Side-chain replacements in an antibody Fv against a BolA family protein

The target is a BolA family transcriptional regulator from Pseudomonadota: MNTEQAIRERLSVLHPSAVELRDDSDSHAGHAGHRPGGGSHWQLTIVSEAFRGQPPVARHRMVYEALGDLMKRDIHALQIEAFAPEQL

The starting binder is an antibody Fv with heavy and light variable domains: VH: QVQLQESGAGLVKPSETLSLTCGVAGGFISDDLLSWIRQPPGKGLEWIGEIRPDGTTNYNPSLKSRVTISVDTSKSQFSLKLSSVTAADTAVYYCARETSSPFSAELEPYWGQGTLVTVSS VL: DIQMTQSPSILSASVGDRVTITCRASQSVYRLLAWYQQKPGKAPTLVIYDATNLASGVPSRFSGTESGTEFTLTISSLQPDDFATYYCQQLWEFPTTFGQGTKLEIK

The predicted pose of the binder on its target:
């Protein structure tokens, strides 16, 4: 199972209506933490009813909790945009 | 622009209850994360606790049994009560908010000016 | 509780200098790390959120970096308005905690 697939599976606990992932690893080539072959730096846009009434810090915490050990092993950096459906 | 203003007694006797109110001007707070933070004179910052839009509270365990944070949305106010105070509770007290409103362009936390509370006999 | 250790405690610098302040977490806080600036007699104001994102209205000479449990705040060319005390805060785990502060003062 590749990292994108694993991320999407973990985020399913938030019942998202949209998950957009972009592998941003190549823009960090030659920097500390870069891995050849990609999969280490991600940009995430996620839309979920679970974020309704939650401030940004709580939304990000929910994402990190869902990803769990992927954040320790596979994901070196993650940029998050987390929206409730009415914000789109 | 939203402004926060702390108010309450600046002097509290030991063993009594410290009580502060934070008023929010120019805003609607029902969708906000609302927090209290304190800073003893000449020292660093200590998070006291928060209350979320759904009414869930989280308190610093070091203060948990003594802290109550509550909100009155009809008055656009929220409050801090800290019971059984000692000289160690002397500090500048700040309120802070971070909005989760879908209509706000600014989602970053904003702090009040702070108010000094002195615990002294 | 997650301890946040800032270094240095005091940093003396001149206008135009590039300065870096470091904050180290006792365990992972992911990117849930903020930097604040506080001037004497004033409330803290947000400089960086989510470890690297510049807060609204903050000059572009400020930047934040993240590597594991180490976070930095950098001012690329120090201005007179930048002399203040800087705090980091982790927002991952309750209680949220601040570093001890770094006083940036004129040399």
């Amino acid at each position: 199972m590749n990292t994108e697939q694993a991320i999407r599976e973990r985020l399913s606990v938030l019942h998202p209506s949209a998950v957009e992932l972009r592998d941003d690893s190549d823009s960090h080539a030659g920097h500390a933490g870069h891995r050849p072959g990609g999969g280490s730096h991600w940009q995430l846009t996620i839309v979920s009813e679970a974020f309704r009434g939650q401030p940004p810090v709580a939304r990000h915490r929910m994402v990190y909790e869902a990803l769990g050990d992927l954040m320790k092993r596979d994901i070196h950096a993650l940029q998050i945009e987390a929206f409730a459906p009415e914000q789109l | 622009q939203v402004q926060l203003q702390e108010s309450g007694a600046g002097l509290v006797k030991p063993s009594e209850t410290l009580s502060l109110t934070c008023g929010v001007a120019g805003g609607f707070i029902s969708d906000d994360l609302l927090s209290w933070i304190r800073q003893p004179p000449g020292k660093g910052l200590e998070w006291i606790g928060e209350i979320r839009p759904d009414g869930t509270t989280n308190y610093n365990p070091s203060l948990k049994s003594r802290v109550t944070i509550s909100v009155d949305t009809s008055k656009s106010q929220f409050s801090l009560k800290l019971s059984s105070v000692t000289a160690a509770d002397t500090a500048v007290y700040y309120c802070a908010r971070e909005t989760s409103s879908p209509f706000s362009a600014e989602l970053e936390p904003y702090w009040g000016q702070g108010t000094l509370v002195t615990v002294s006999s | 509780d997650i301890q946040m250790t800032q270094s240095p405690s005091i940093l003396s610098a001149s206008v135009g200098d590039r300065v870096t302040i470091t904050c180290r977490a006792s365990q992972s806080v992911y990117r849930l790390l903020a930097w604040y600036q506080q001037k004497p007699g004033k409330a803290p104001t947000l400089v960086i959120y989510d470890a690297t994102n510049l807060a609204s209205g903050v000059p572009s000479r400020f930047s934040g970096t993240e590597s594991g449990t180490e976070f930095t705040l950098t001012i690329s060319s120090l201005q007179p308005d930048d002399f203040a005390t800087y705090y980091c805060q982790q927002l991952w785990e309750f209680p949220t905690t601040f570093g001890q502060g770094t006083k940036l003062e004129i040399k």

The site spans a helical stretch of the target from P56 to E65, the residues flanking it, and a strand from A77 to F83. It mixes nonpolar, polar and charged side chains. Binder residues are marked heavy or light, and numbering is sequential along each chain. Structures and outcomes alike are computed rather than measured, so each effect on binding is at best a plausible estimate.

Each round changes the current lead, the best design so far, and is compared with it. The starting Fv, which has no reliable placement on the target, is the first to hold that role.

Round 1 makes the replacement light R31G in CDR-L1, and predicted binding is weaker. Glycine removes a long, charged side chain and can loosen a loop, but neither design is placed reliably enough to show whether that is the cause.

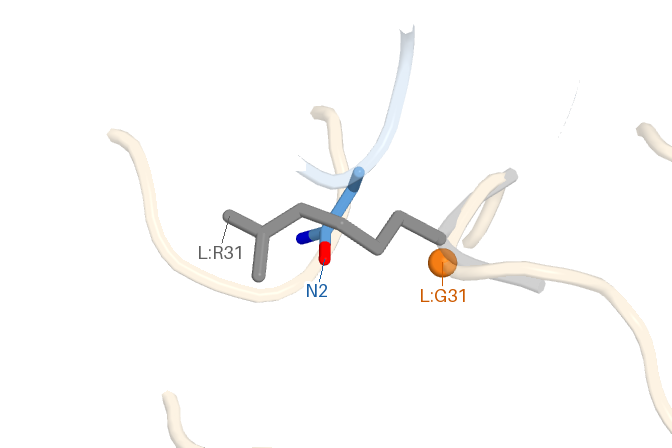
Light R31G near target N2, with the old binder laid onto the new pose, the old side chain gray, the new one orange and target residues blue. These views use one predicted model apiece and draw its polar contacts as dashes; the description keeps to bonds found in a majority of the models.

Round 2 tests heavy L107V in CDR-H3, which is predicted to be neutral. The side chain shortens but stays nonpolar, and the docking remains uncertain. The current lead is kept.

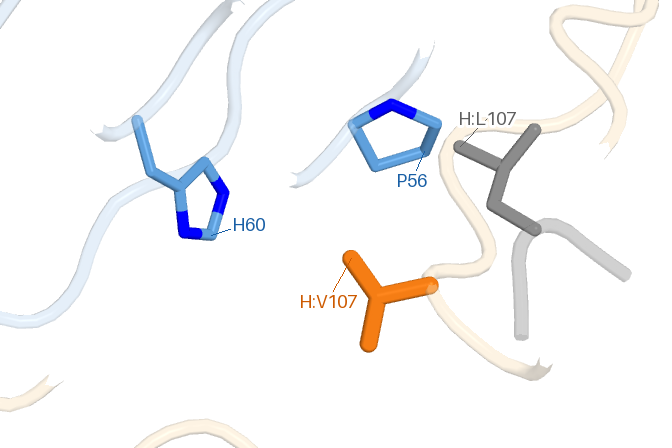
Heavy L107V near target P56 and H60, with the old binder laid onto the new pose.

In round 3, light L91E/W92Q is predicted to be deleterious. Both CDR-L3 positions exchange hydrophobic side chains for polar ones. Losing nonpolar surface may be the cost, though there are no dependable contacts to confirm it.

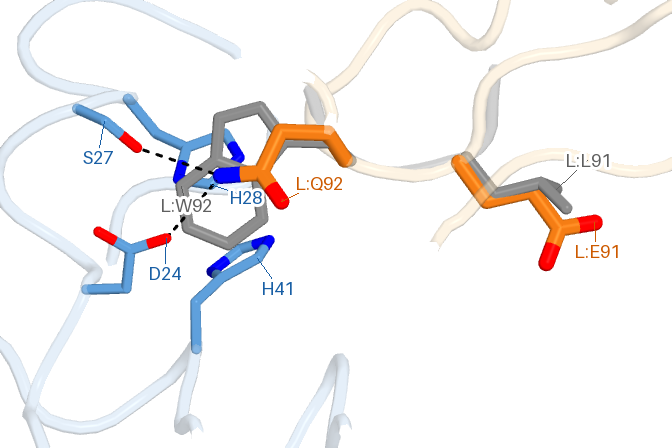
Light L91E/W92Q near target D24, S27, H28 and H41, with the old binder laid onto the new pose.

Round 4 tries light R31V, and predicted binding weakens. Short, branched valine, like glycine, fares worse than arginine here. With the complex unresolved, the reason stays open.

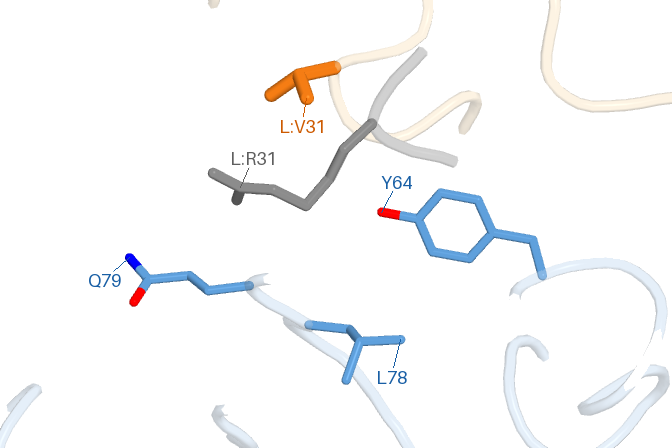
Light R31V with target Y64, L78 and Q79.

Round 5 combines light Y30H/D50N/W92G, a set predicted to be deleterious. It shrinks one aromatic side chain, neutralizes an acid and removes an indole ring. Without a trustworthy pose, these effects cannot be separated.

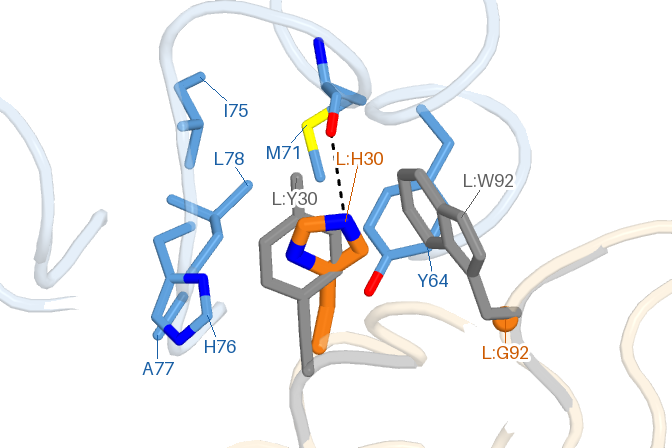
Light Y30H/W92G near target Y64, M71 and H76, with the old binder laid onto the new pose.

With light D50S in round 6, predicted binding is essentially unchanged. The serine in CDR-L2 only grazes target H60, and the replacement is not carried forward.

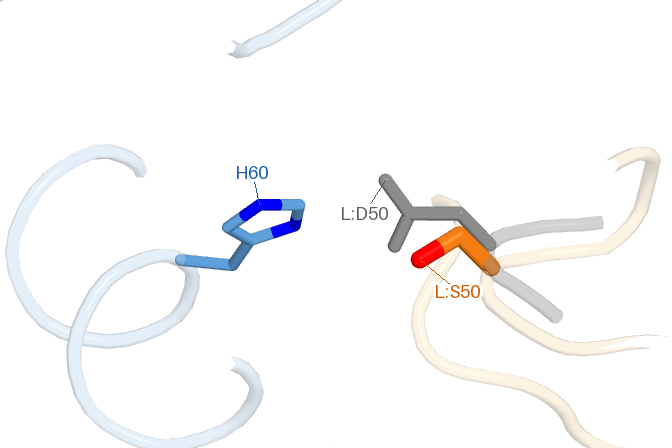
Light D50S with target H60.

Round 7 joins heavy A105L to light Y30W/R31Q, and the combination is predicted to be beneficial. The Fv now takes a definite position. Light W30 lies against target Y64, G68, M71 and K72, while light Q31 meets target Y64 and M71 and hydrogen-bonds to the backbone of target H76. Heavy L105 makes no consistent contact.

A broad ring plausibly suits this largely nonpolar patch, and glutamine offers a neutral amide that can reach an exposed backbone. The replacements arrive together, however, so none earns the credit alone. All three pass into the current lead.

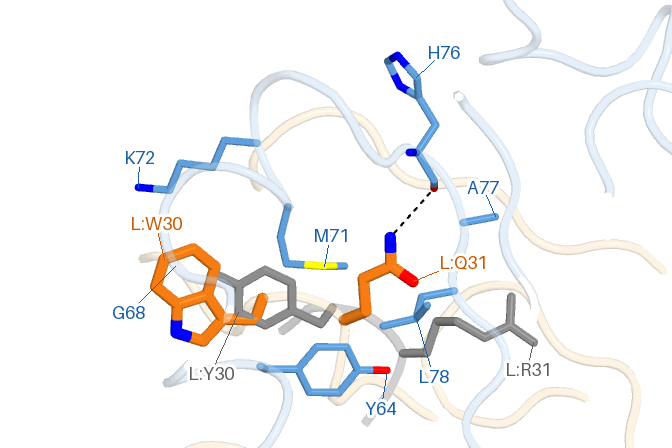
Light Y30W/R31Q with target Y64, G68, M71, K72 and H76.

Round 8 introduces heavy F103L with light L32F/T52Y, and predicted binding is much weaker. In the current lead, light L32 rests against target R61 and Y64, light T52 touches target A77, and heavy F103 has no stable target partner. The variant loses its defined placement, perhaps because the new rings crowd positions already in contact.

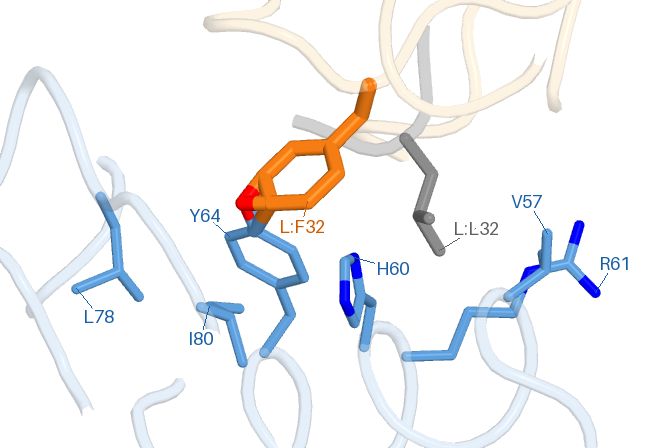
Light L32F with target V57, H60, R61 and Y64.

In round 9, heavy P102D with light Q31R/N53K is predicted to be deleterious. Charges replace heavy P102 beside target Q87, light N53 beside target Q79, and light Q31 with its bond to the target H76 backbone. The docking becomes uncertain. One or more of these charges may lack a suitable partner.

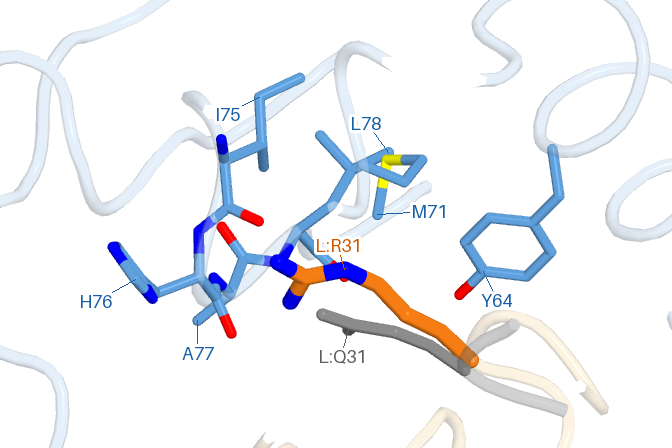
Light Q31R near target Y64, M71 and H76, with the variant laid onto the earlier design's pose.

Round 10 tests heavy P102I with light Q31W/L32E. Predicted binding falls sharply, and no reliable pose remains. Tryptophan cannot reproduce the amide of light Q31, and glutamate puts a charge where light L32 made nonpolar contact with target R61 and Y64. Either could be costly, as could losing the proline that constrains CDR-H3.

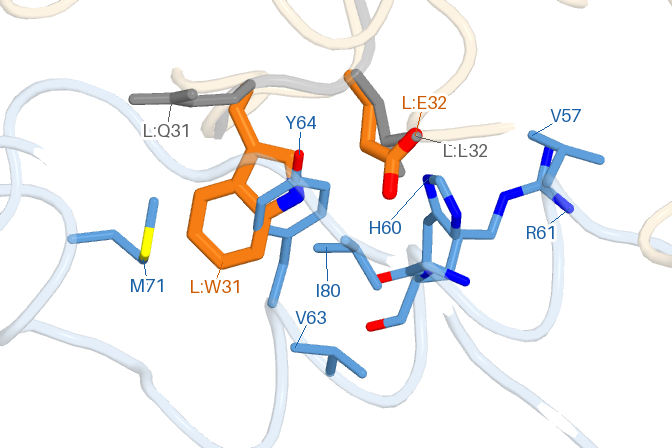
Light Q31W/L32E near target H60, R61, Y64 and M71, with the variant laid onto the earlier design's pose.

Light D50T/L91M, in round 11, gives weaker predicted binding. Light D50 hydrogen-bonds to target H60 and Y64 in the current lead, and the backbone of light L91 bonds to target R61. The variant cannot be placed with confidence. Methionine retains the backbone groups, so the lost carboxylate is a reasonable suspect, though it is not tested alone here.

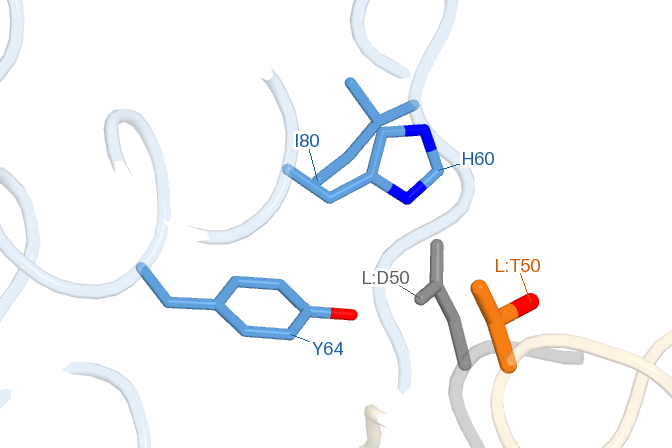
Light D50T with target H60, Y64 and I80.

Round 12 makes light Q31F/D50S, which is predicted to be deleterious. The side chains that bond to target H76, H60 and Y64 are replaced, and the pose becomes doubtful. Light D50S was neutral in the starting Fv, so either the phenylalanine is responsible or the aspartate may matter only once the surrounding interface has formed.

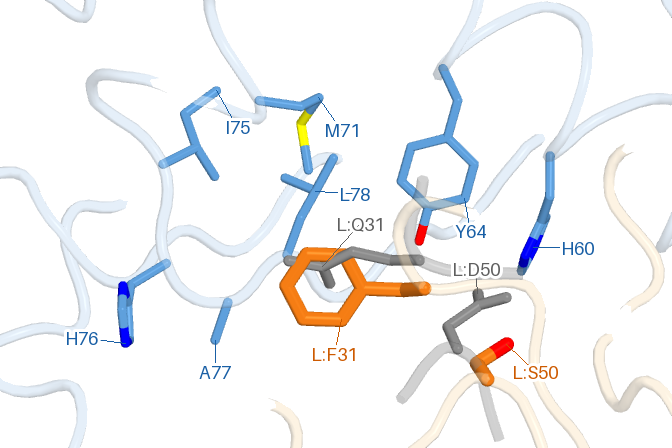
Light Q31F/D50S with target H60, Y64, M71 and H76.

Round 13 tries heavy E98L, and predicted binding is much stronger. The glutamate in CDR-H3 lay against target P56, whereas leucine covers both target P56 and V57. Neither target side chain can compensate a charge, so leucine probably avoids the cost of stripping water from a carboxylate while adding hydrophobic contact.

Other contacts shift too. Heavy D31 gains a contact with target G53 and a salt bridge to target R59, and heavy R52 hydrogen-bonds to target Q54. Target Q87 loses its contact with heavy P102 and its backbone hydrogen bond with heavy S100. This variant becomes the current lead.

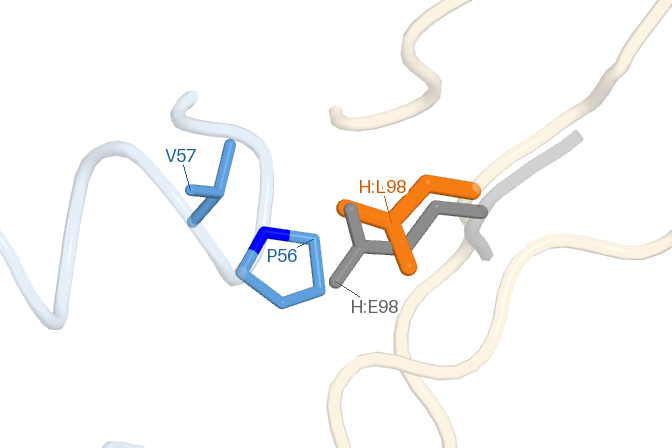
Heavy E98L with target P56 and V57.

In round 14, light W30Y/F94D is predicted to be beneficial. Light Y30, the starting residue, still covers target Y64, G68 and M71 but does not reach target K72. Light F94 leaned on target R61, and light D94 now forms a salt bridge with it. Light L91 also gains contact with target V57. The charge pair is an attractive explanation, although it is not isolated. Both replacements join the current lead.

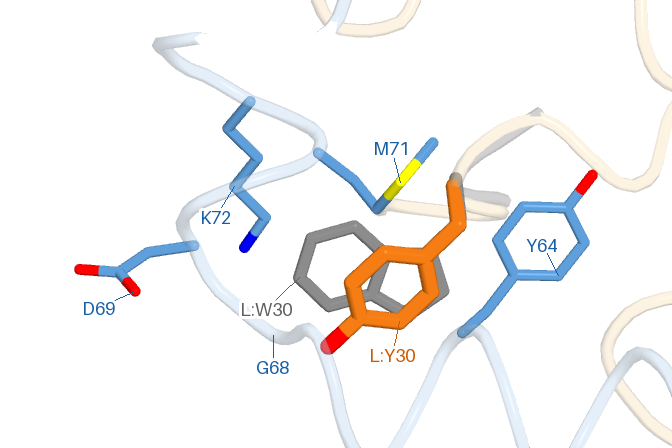
Light W30Y with target Y64, G68, M71 and K72.

Round 15 tests light L32F alone, and it is predicted to be strongly deleterious. Leucine sits against target H60, R61 and Y64. Phenylalanine keeps these neighbors and adds target V57, while light W92 reaches target Y64. However, heavy S100 loses a hydrogen bond to target Q87, heavy L107 leaves target H60, and light Y30 leaves target G68. The larger ring seems to act as a wedge, gaining local contact at the expense of the overall fit.

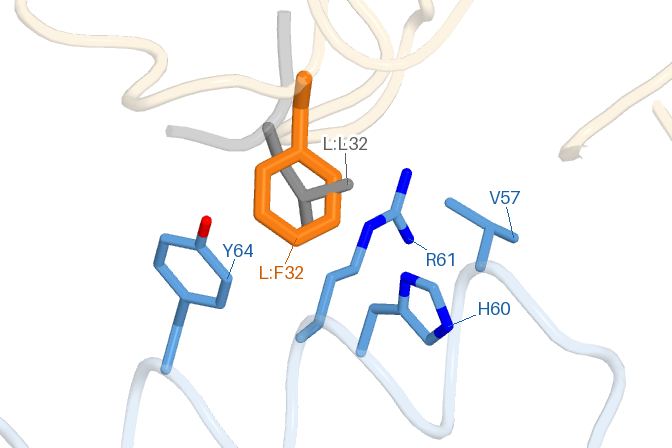
Light L32F with target V57, H60, R61 and Y64.

Round 16 makes heavy D32K/T99F/L105Q, and predicted binding is far weaker. Heavy D32 and T99 only brush target P55 and P56, respectively, while heavy L105 by now rests on target E81. The variant has no settled pose. Charge reversal, added bulk and lost hydrophobicity are all possible causes, and the contacts do not distinguish them.

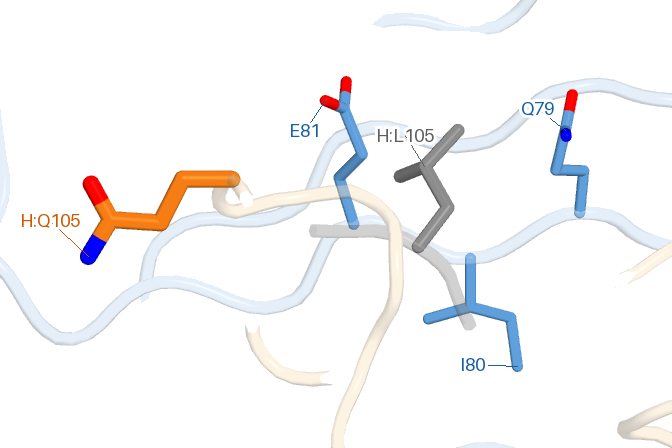
Heavy L105Q near target Q79, I80 and E81, with the variant laid onto the earlier design's pose.

Heavy R52K/S100T with light E93Y, in round 17, is predicted to be strongly deleterious. Heavy R52 bonded to target Q54 and lay against target P55, but lysine holds neither. Heavy S100 contacted target P56 and bonded to target Q87, whereas threonine merely skims that area. Light E93 grazed target R61, and tyrosine finds no lasting partner.

Heavy D31 also slips from target G53 and Q54, and light Y30 from target Y64. Even conservative replacements can apparently upset hydrogen-bond geometry, though the contribution of each is unknown.

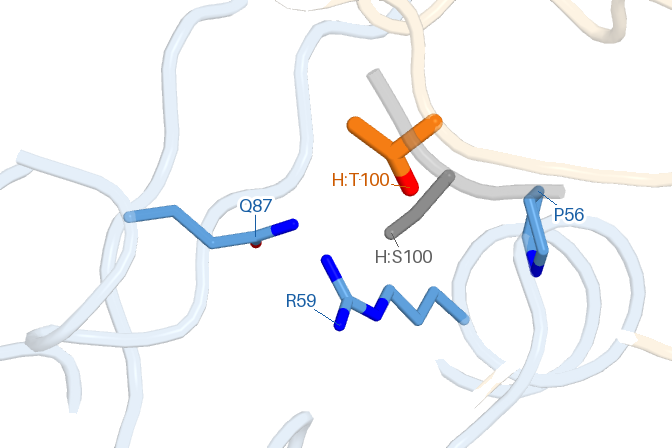
Heavy S100T with target P56, R59 and Q87.

Round 18 introduces light W92D, and predicted binding drops steeply. The tryptophan lay against target R61 and E65, with its backbone bonded to R61. With aspartate, the Fv has no dependable placement. The likely costs are the loss of a broad packing surface and a negative charge close to target E65.

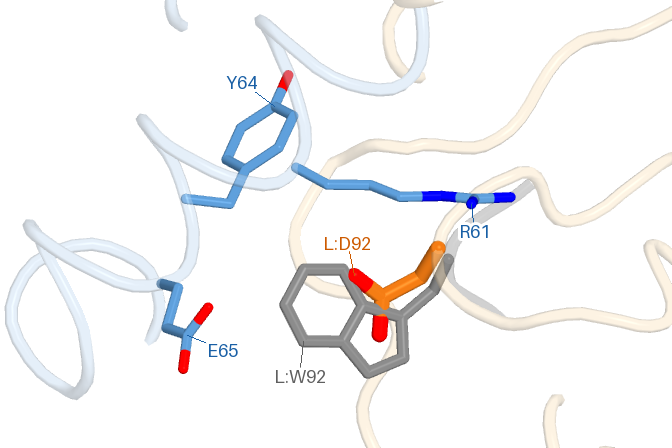
Light W92D near target R61, Y64 and E65, with the variant laid onto the earlier design's pose.

The best design overall is the one from round 14. It differs from the start by heavy E98L/A105L and light R31Q/F94D, and it has a confidently modelled interface and much stronger predicted binding.

Its sequence is: VH: QVQLQESGAGLVKPSETLSLTCGVAGGFISDDLLSWIRQPPGKGLEWIGEIRPDGTTNYNPSLKSRVTISVDTSKSQFSLKLSSVTAADTAVYYCARLTSSPFSLELEPYWGQGTLVTVSS VL: DIQMTQSPSILSASVGDRVTITCRASQSVYQLLAWYQQKPGKAPTLVIYDATNLASGVPSRFSGTESGTEFTLTISSLQPDDFATYYCQQLWEDPTTFGQGTKLEIK

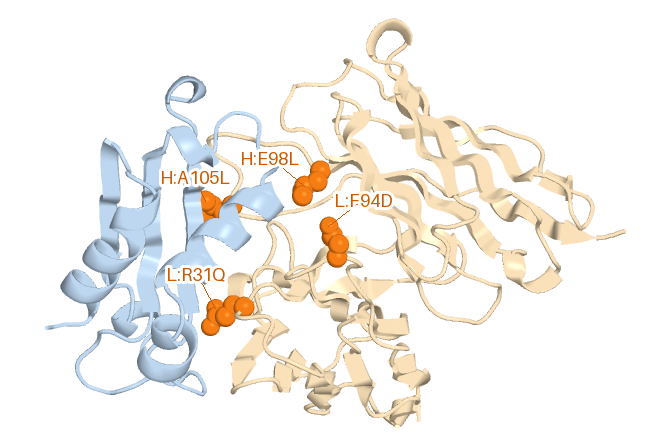
The whole final complex, with the target pale blue, the binder pale orange and side chains that differ from the start as orange spheres.

Against this target, the predictions favor nonpolar side chains over target P55, P56 and V57. Leucine at heavy 98 is the clearest case, supported by heavy L33, heavy L107 and light L91. Around that patch, they favor matched polar partners: heavy D31 for target R59, heavy R52 for target Q54, heavy S100 for target Q87 and light D94 for target R61.

Farther along the helix, the favored design has an aromatic ring at light 30, glutamine at light 31, leucine at light 32 and tryptophan at light 92, with light D50 bonding to target H60 and Y64. Light Y49 and N53 add hydrogen bonds to the target strand. Many of these preferences rest on grouped replacements or modelled contacts alone. The firmest warnings come from single replacements, where the predictions disfavor glutamate at heavy 98, phenylalanine at light 32, aspartate at light 92, and glycine or valine at light 31.